# Reading a minibinder interface on a Streptomyces DUF4279 protein

The target is a DUF4279 domain-containing protein from Streptomyces sioyaensis, possibly a single domain of it: MCERFKPSKESGVVMSAEPNTSHPWVLTDVSLIIKKVDLDPEAVSQRLGITATGVYRPEQGPQGRNRGREGIWRLQCDERTTRDFSEQLNTVLSATEEKQVEIRELIMEGHEIHLSVYGFAGTGSVLPFSARDLDRISRLNLPLELSPNTNAR

The starting design is a 94-residue helical minibinder: FDLDDFNFSSENYYIIFARLVNQLEDEQSVYFDSRQKDYLYEAMKKIVEKVKDPEEAKKKIEELLEAVVKKFKEGGDLDEEELQEILKKAIEQL

Co-folded model of the target and the binder:
Amino acid sequence: MCERFKPSKESGVVMSAEPNTSHPWVLTDVSLIIKKVDLDPEAVSQRLGITATGVYRPEQGPQGRNRGREGIWRLQCDERTTRDFSEQLNTVLSATEEKQVEIRELIMEGHEIHLSVYGFAGTGSVLPFSARDLDRISRLNLPLELSPNTNAR
Amino acid sequence: FDLDDFNFSSENYYIIFARLVNQLEDEQSVYFDSRQKDYLYEAMKKIVEKVKDPEEAKKKIEELLEAVVKKFKEGGDLDEEELQEILKKAIEQL
């Protein structure tokens, strides 16, 4: 019953168009995340031919207190490049697909690698994946983590 | 970051917050998980809600983020309790 929208032309009232459908998560970002205890970010960037957008180096702490903790290498696409989630996803998937051999080598060396999506998920919002993009993700054989922020206070 | 982004609609708060945290992660080589990001954004929202002057709100947010980075650099990590204590102190000083 609520899914039986009428074209706006039936009433002659253009405002009766059906604009209220699902809306996307906002302020999304998509990342390729590479983690390892004592990760060497320069080595990861060199292996992939990709400059990280962010790194965490636990051994770089002021007093070395983070020695033995996981380092992180991140390639992130967010609203600084495009606000559109599908374009963010395509950007990260395209770079990741070009480097599948290198990614498998890093995994064999002990890196944990996954795809990550963060964004603000309002009530009734959606995170749209096309079937094509889901197939691309599946072919990479990487975990996908979805992290919605639902706190709007 | 750009002061023109400080308007007080709820959408613009989170845009500004996301840009600040992303910039902080990039420039300081830190990584915040989703839980830590949620805490940071809540604190920034409280600052903006209590401090009506956009210039002063920006200054308070910058002071908050500097305190977070300083604690990271002193200890080499920032657990949840330490983060929450920093955020609480910043809010109490408003």

The site spans target strands and loops. Target Tyr118 and Phe120 offer aromatic surface to the binder's first two helices, while target Tyr56, Ile72 and Arg74 meet Tyr31 in a binder loop. Charged target residues, including Asp29, Arg57, Arg69, Asp78, Glu79 and Arg80, lie in and around these patches.

All structures and binding changes here are computed, reflecting how a model judges each variant's interface, and none is measured. Each step is compared with the running best, and its substitutions are carried forward only if it ranks higher.

## Step 1: V30L/F72H

V30L/F72H ranks higher and becomes the running best. Binder loop residue 30 trades a light touch on target Tyr56 for one on Arg74, and His72 in helix 3 meets that tyrosine more loosely than phenylalanine did. The pose shifts, so the gain may come from reseating the binder; the local contacts do not explain it.

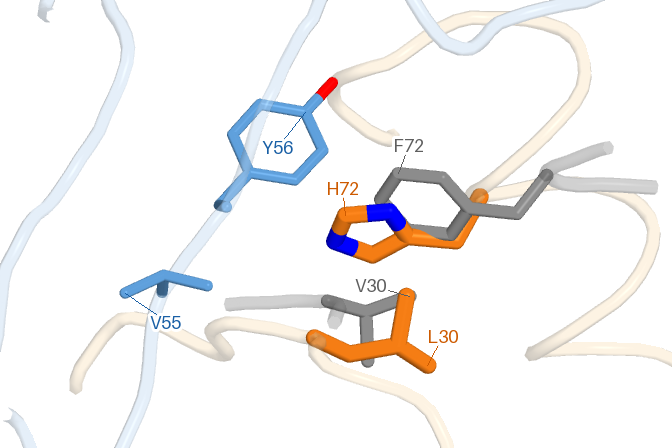
V30L/F72H beside target Val55 and Tyr56, with old side chains gray, new ones orange and target residues blue. Only one of the repeated predictions is pictured each time, with dashes for its possible hydrogen bonds; a bond that most other predictions lack is treated as absent in the text.

## Step 2: E25D/K37A/D38N

With E25D/K37A/D38N, the modelled interaction gets much weaker, and the binder cannot be placed reliably. Binder Glu25 and Lys37 had formed salt bridges with target Arg74 and Asp29, respectively, and binder Asp38 had hydrogen-bonded to target Tyr118 and Asn149. Shortening or neutralizing these side chains together may disturb too much of the polar network.

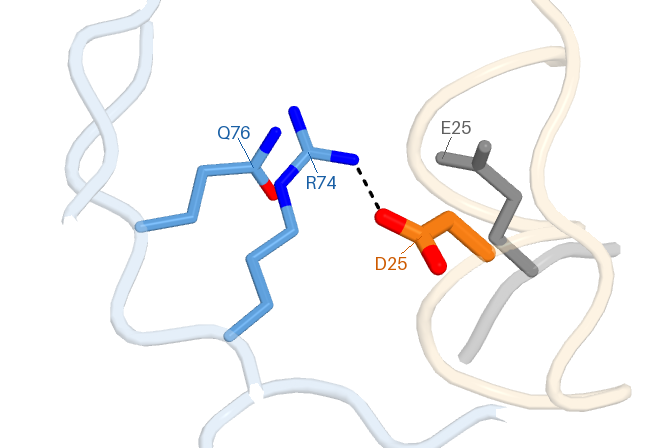
E25D near target Arg74 and Gln76.

## Step 3: E25Q/S34P/I91V

E25Q/S34P/I91V ranks far higher and is carried forward. Binder Glu25, in helix 1, paired with target Arg74 but also sat near the negative Asp29. Glutamine still lies against the arginine and plausibly relieves that repulsion. In helix 2, Pro34 keeps serine's contact with target Tyr118 and adds Ser147, while binder residue 91 stays off the interface. The pose shifts too, so no substitution earns sole credit.

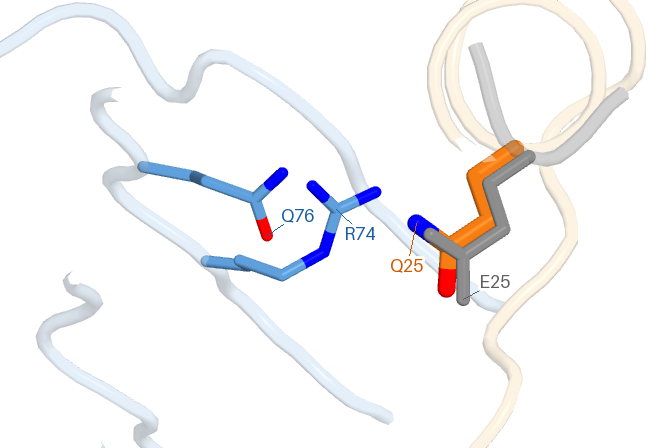
E25Q near target Arg74 and Gln76.

## Step 4: S29E/K45V

S29E/K45V makes the modelled interaction much weaker. The binder adopts a different pose, where its Glu29 finds no lasting partner and its Val45 only grazes target Arg153. Both original residues made marginal contacts, which do little to explain such a drop.

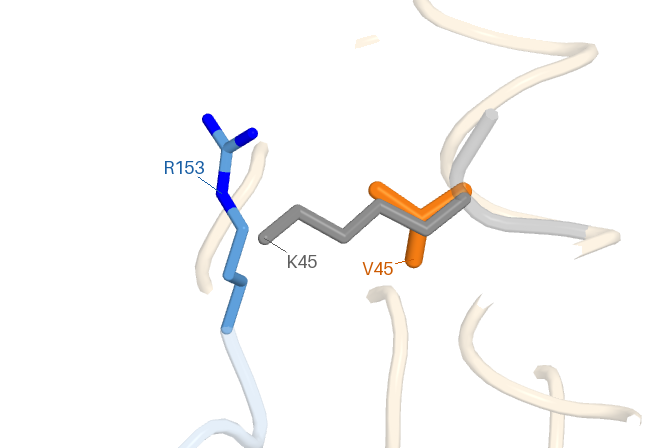
K45V near target Arg153, with the old binder laid onto the new pose.

## Step 5: K37N/Y41W/G76Y

K37N/Y41W/G76Y ranks far lower, with no dependable pose. Asparagine cannot reproduce binder Lys37's salt bridge to target Asp29. Tryptophan may also crowd target Tyr118 and Phe120, where binder Tyr41 rested, and tyrosine replaces a flexible loop glycine near target Tyr56.

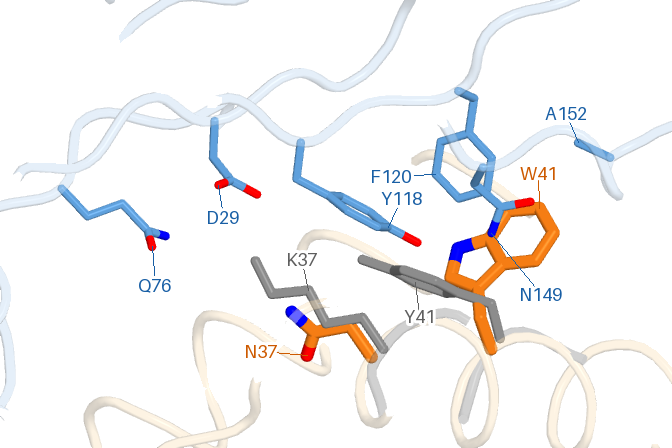
Y41W/K37N near target Asp29, Tyr118 and Phe120, with the variant laid onto the earlier pose.

## Step 6: N22M/D26E/D77N

The modelled interaction weakens sharply with N22M/D26E/D77N, and placement is again uncertain. Methionine lacks the amide that binder Asn22 used to hydrogen-bond with target Gln76 and Glu79. Lengthening binder Asp26 could disturb its salt bridges to target Arg74 and Arg80, and neutralizing Asp77 rules out its bridge to target Arg69. Their separate effects are unknown.

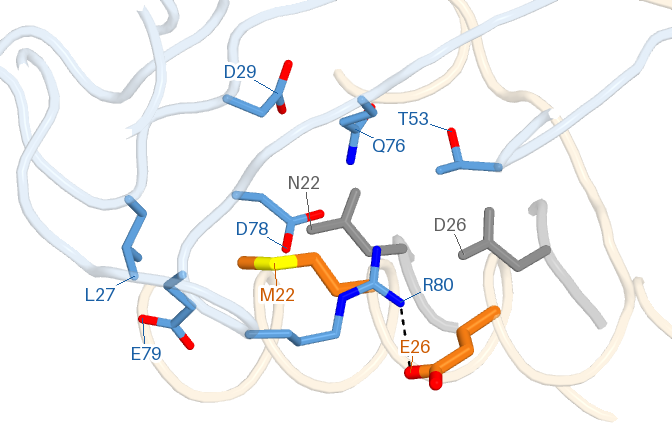
N22M/D26E near target Gln76, Asp78, Glu79 and Arg80.

## Step 7: S29E/D77G/L78I

S29E/D77G/L78I strengthens the modelled interaction and becomes the running best. This time binder Glu29 lies against target Val55 and forms a salt bridge with Arg57, so glutamate here was not inherently the problem in step 4. Binder Gly77 gives up the bridge to target Arg69, which Ile78 merely brushes. However, the backbones of Gly76 and Gly77 now both hydrogen-bond to target Tyr56, perhaps because the loop can settle more freely.

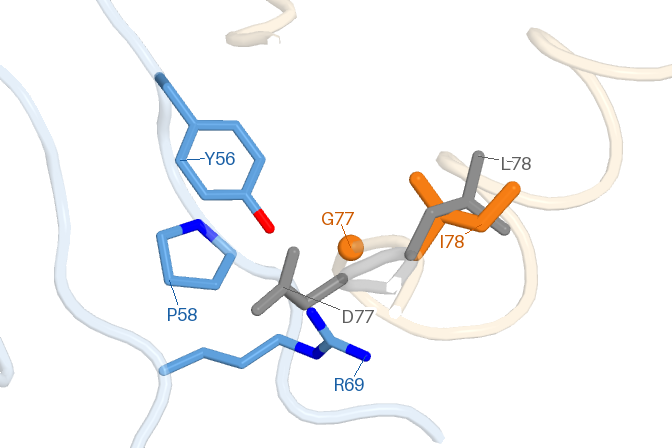
D77G/L78I near target Tyr56, Pro58 and Arg69.

## Step 8: Y31V/D38S

Y31V/D38S ranks lower. Binder Val31 still reaches target Tyr56, Ile72 and Arg74, and adds Val55, but offers less surface than an aromatic ring. Binder Ser38 hydrogen-bonds to target Tyr118 yet loses Asn149. Either reduction in size could account for the decline.

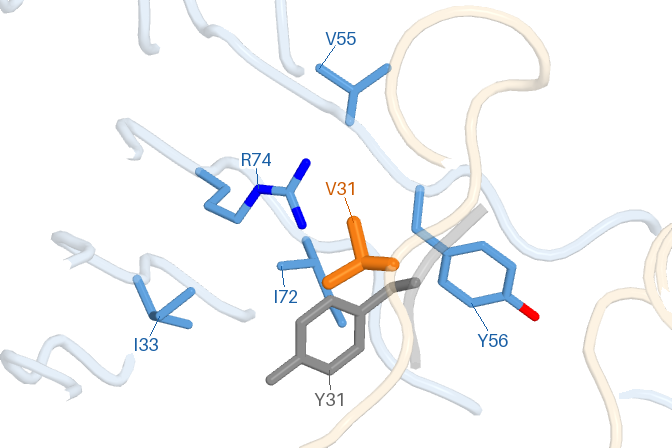
Y31V among target Val55, Tyr56, Ile72 and Arg74.

## Step 9: D26N/Y41F/G75N

D26N/Y41F/G75N weakens the modelled interaction. Binder residue 26 exchanges its salt bridges to target Arg74 and Arg80 for a hydrogen bond to Arg74, and nearby Asn22 rearranges its contacts. Binder Phe41 retains the aromatic packing, while Asn75 at the end of helix 3 only skims a target loop. The lost charge is the likeliest cause.

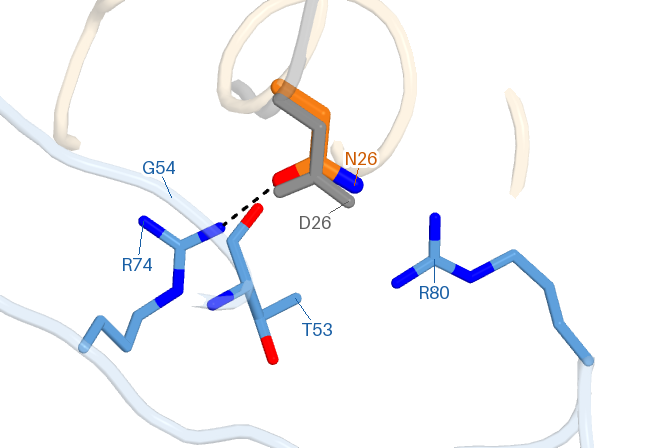
D26N near target Arg74 and Arg80.

## Step 10: Y13P/G75N

Y13P/G75N leaves the ranking essentially unchanged. Binder residue 13 has no persistent target partner in either form. Binder Asn75 gains a hydrogen bond between its backbone and that of target Arg67, without evident benefit.

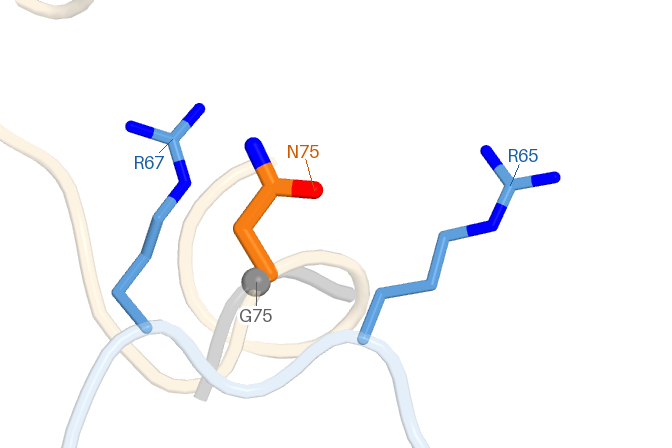
G75N near target Arg65 and Arg67.

## Step 11: R19K/D26N/K37A

R19K/D26N/K37A ranks far lower and yields no trustworthy pose. Binder Arg19 bonded to target Glu79 through its backbone, which lysine could also do. The likelier damage is removing the charges of binder Asp26 and Lys37 together, since both held salt bridges.

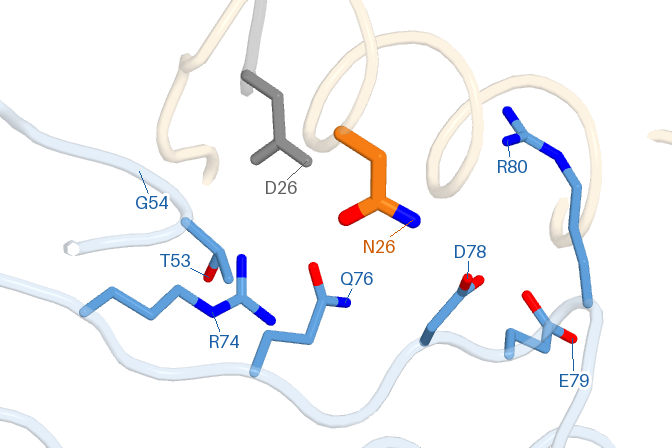
D26N near target Arg74, Asp78 and Arg80.

## Step 12: D33E/K45V/G75N

The modelled interaction holds about steady with D33E/K45V/G75N. Binder Glu33 gains a salt bridge to target Lys35, Asn75 makes a backbone hydrogen bond to target Arg67, and residue 45 loses its faint touch on target Ala152. Added contacts evidently need not improve a design, and K45V is tolerated here despite step 4.

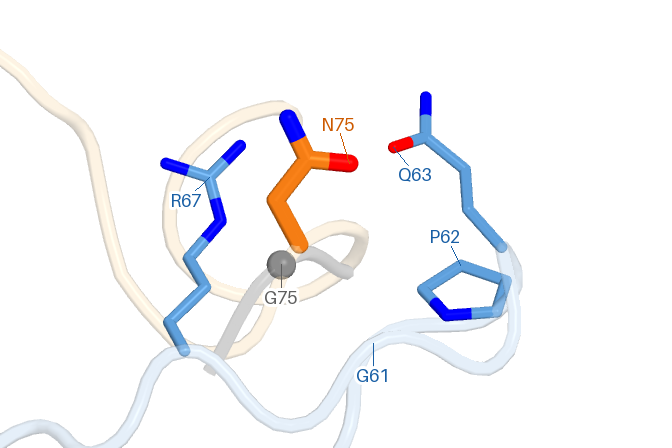
G75N near target Pro62, Gln63 and Arg67.

## Step 13: Y41F/G75N

Y41F/G75N ranks about level with the running best. Binder Phe41 sits against target Tyr118 and Phe120 as tyrosine did, suggesting the hydroxyl is dispensable, and Asn75 stays peripheral. This variant differs from step 9 only by retaining Asp26, which points to D26N as the cause of that decline.

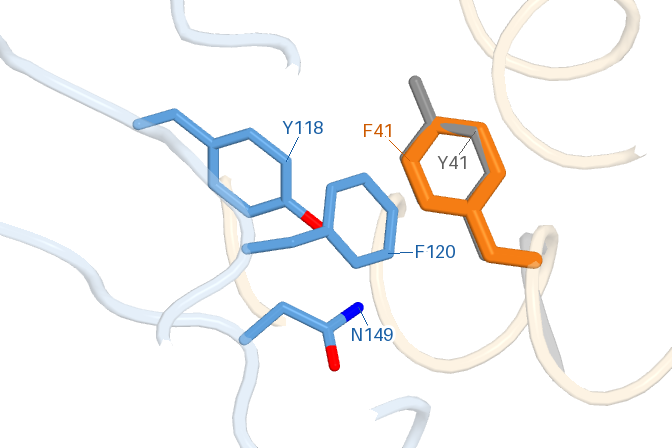
Y41F near target Tyr118, Phe120 and Asn149.

## Step 14: A18M/N22D

With A18M/N22D, the design ranks far lower. Binder Asp22 loses asparagine's hydrogen bonds to target Gln76 and Glu79 and brings a negative charge near Asp78. The bulkier Met18 in helix 1 reaches target Phe120, while binder Tyr41 loses target Tyr118. Repulsion and crowding may both contribute.

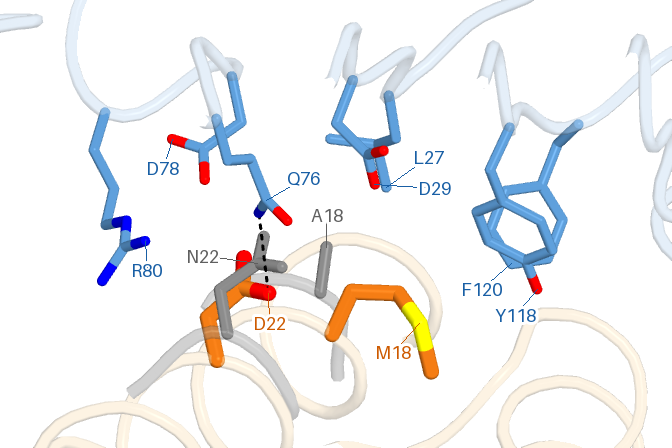
N22D/A18M near target Gln76, Asp78, Arg80 and Phe120.

## Step 15: Q25E/D38Q/E82D

Q25E/D38Q/E82D leaves the modelled interaction much weaker, despite new salt bridges from binder Glu25 to target Arg74 and from Asp82, in helix 4, to target Arg65. Binder Gln38 loses the hydrogen bonds to target Tyr118 and Asn149, and helix 1 sheds several contacts. The extra length at 38 may fit poorly, though reversing E25Q could also matter.

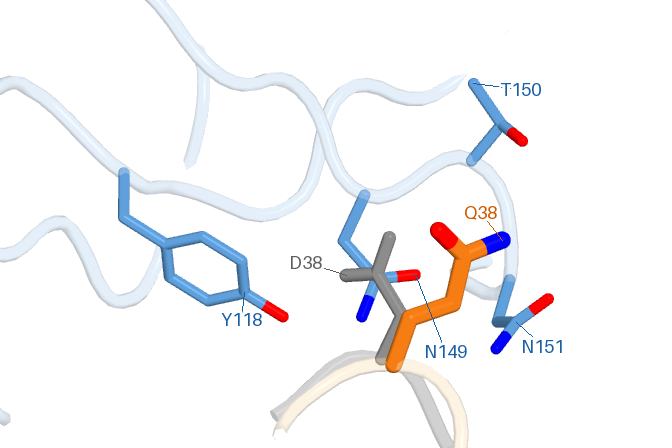
D38Q near target Tyr118, Asn149 and Asn151.

## Step 16: K37S/G76A/E82R

K37S/G76A/E82R ranks far lower. Binder Ser37 loses the salt bridge to target Asp29 and hardly reaches Tyr118. The backbone of binder residue 76 switches its hydrogen bond from target Tyr56 to Arg69, and binder Arg82 finds no stable partner. Losing Lys37 is a recurring suspect, though never tested alone.

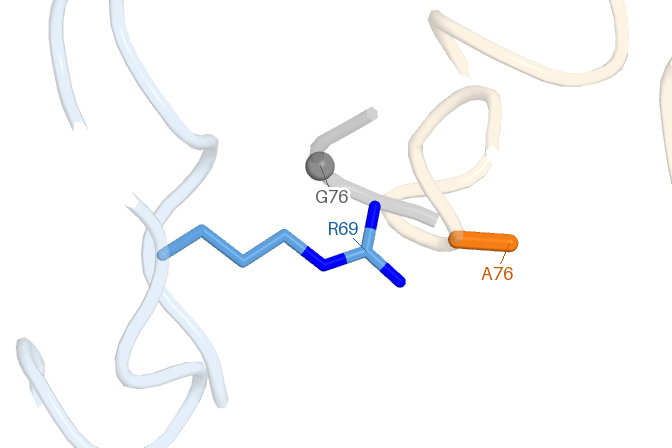
G76A near target Arg69, with the old binder laid onto the new pose.

## Step 17: Q25L/Y31F/D38N

The modelled interaction gets weaker with Q25L/Y31F/D38N. Binder Leu25 only grazes target Arg74, and Phe31 loses that arginine while gaining target Ile33. Binder Asn38 preserves the hydrogen bonds to target Tyr118 and Asn149. Poorer coverage of Arg74 is a plausible cause, although the missing charge at 38 cannot be excluded.

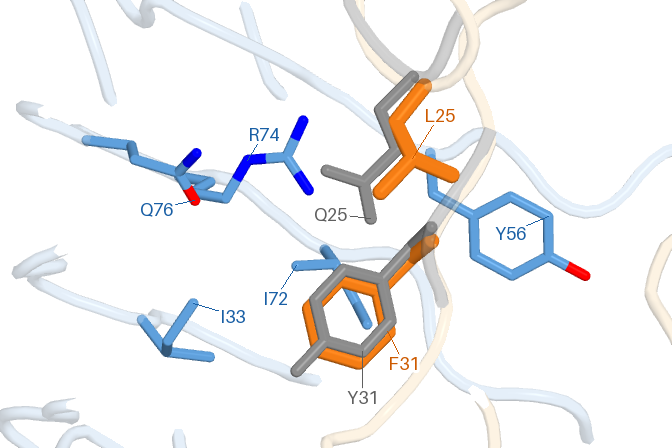
Y31F/Q25L near target Ile33, Tyr56, Ile72 and Arg74.

## Step 18: Y14Q/I15V/Y41F

Y14Q/I15V/Y41F makes little difference to the ranking. In helix 1, binder Gln14 meets target Phe120 only lightly, while Val15 keeps isoleucine's contacts with target Leu27 and Arg83. Binder Phe41 again preserves its aromatic packing. This end of helix 1 appears to tolerate smaller side chains.

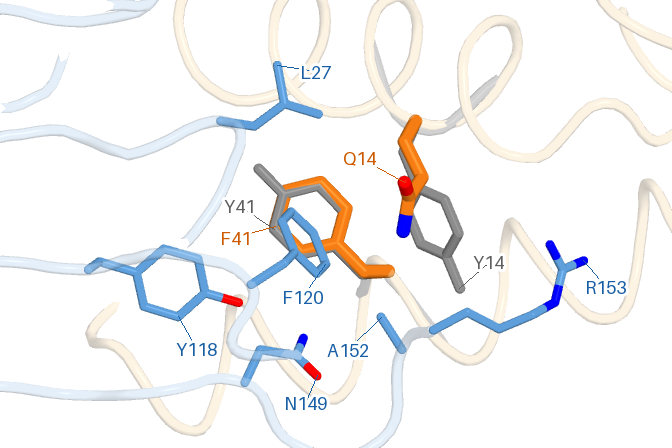
Y41F/Y14Q near target Leu27, Tyr118 and Phe120.

## The resulting design

The overall best comes from step 7 and carries E25Q/S29E/V30L/S34P/F72H/D77G/L78I/I91V. It ranks far above the start, with a confidently predicted interface: FDLDDFNFSSENYYIIFARLVNQLQDEQELYFDPRQKDYLYEAMKKIVEKVKDPEEAKKKIEELLEAVVKKHKEGGGIDEEELQEILKKAVEQL

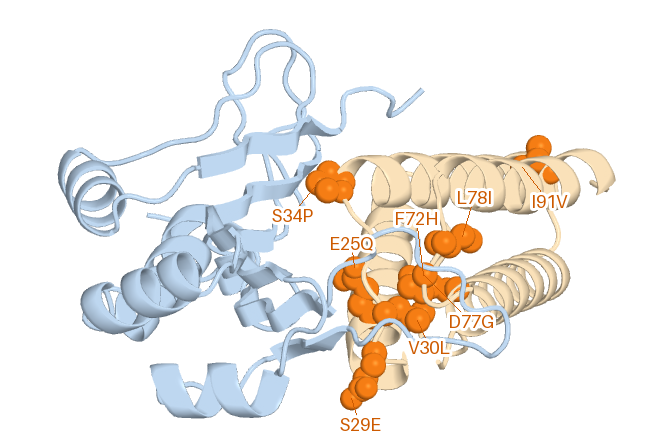
The whole final complex, with the target pale blue, the binder pale orange and side chains that differ from the start as orange spheres.

## What this target wants

The predictions favor a precisely matched polar core. Binder Asp26 has the clearest support, supplying a negative charge to target Arg74 and Arg80. Grouped substitutions also suggest keeping Lys37 opposite target Asp29, Asp38 against target Tyr118 and Asn149, and a neutral amide at binder position 22 beside target Gln76, Asp78 and Glu79.

Around that core, they favor binder Tyr31 against target Tyr56, Ile72 and Arg74, and tyrosine or phenylalanine at 41 against target Tyr118 and Phe120. Binder Gln25, Glu29 and Pro34 belong to higher-ranking combinations, as does Gly77, which joins Gly76 in offering backbone to target Tyr56. Binder positions 13, 14, 15, 33 and 75 tolerate the changes tried.

The predictions argue against removing the core charges, placing an acid beside target Asp29 or Asp78, and adding bulk at binder positions 18, 38, 41 or 76, although most of these warnings rest on substitutions made together.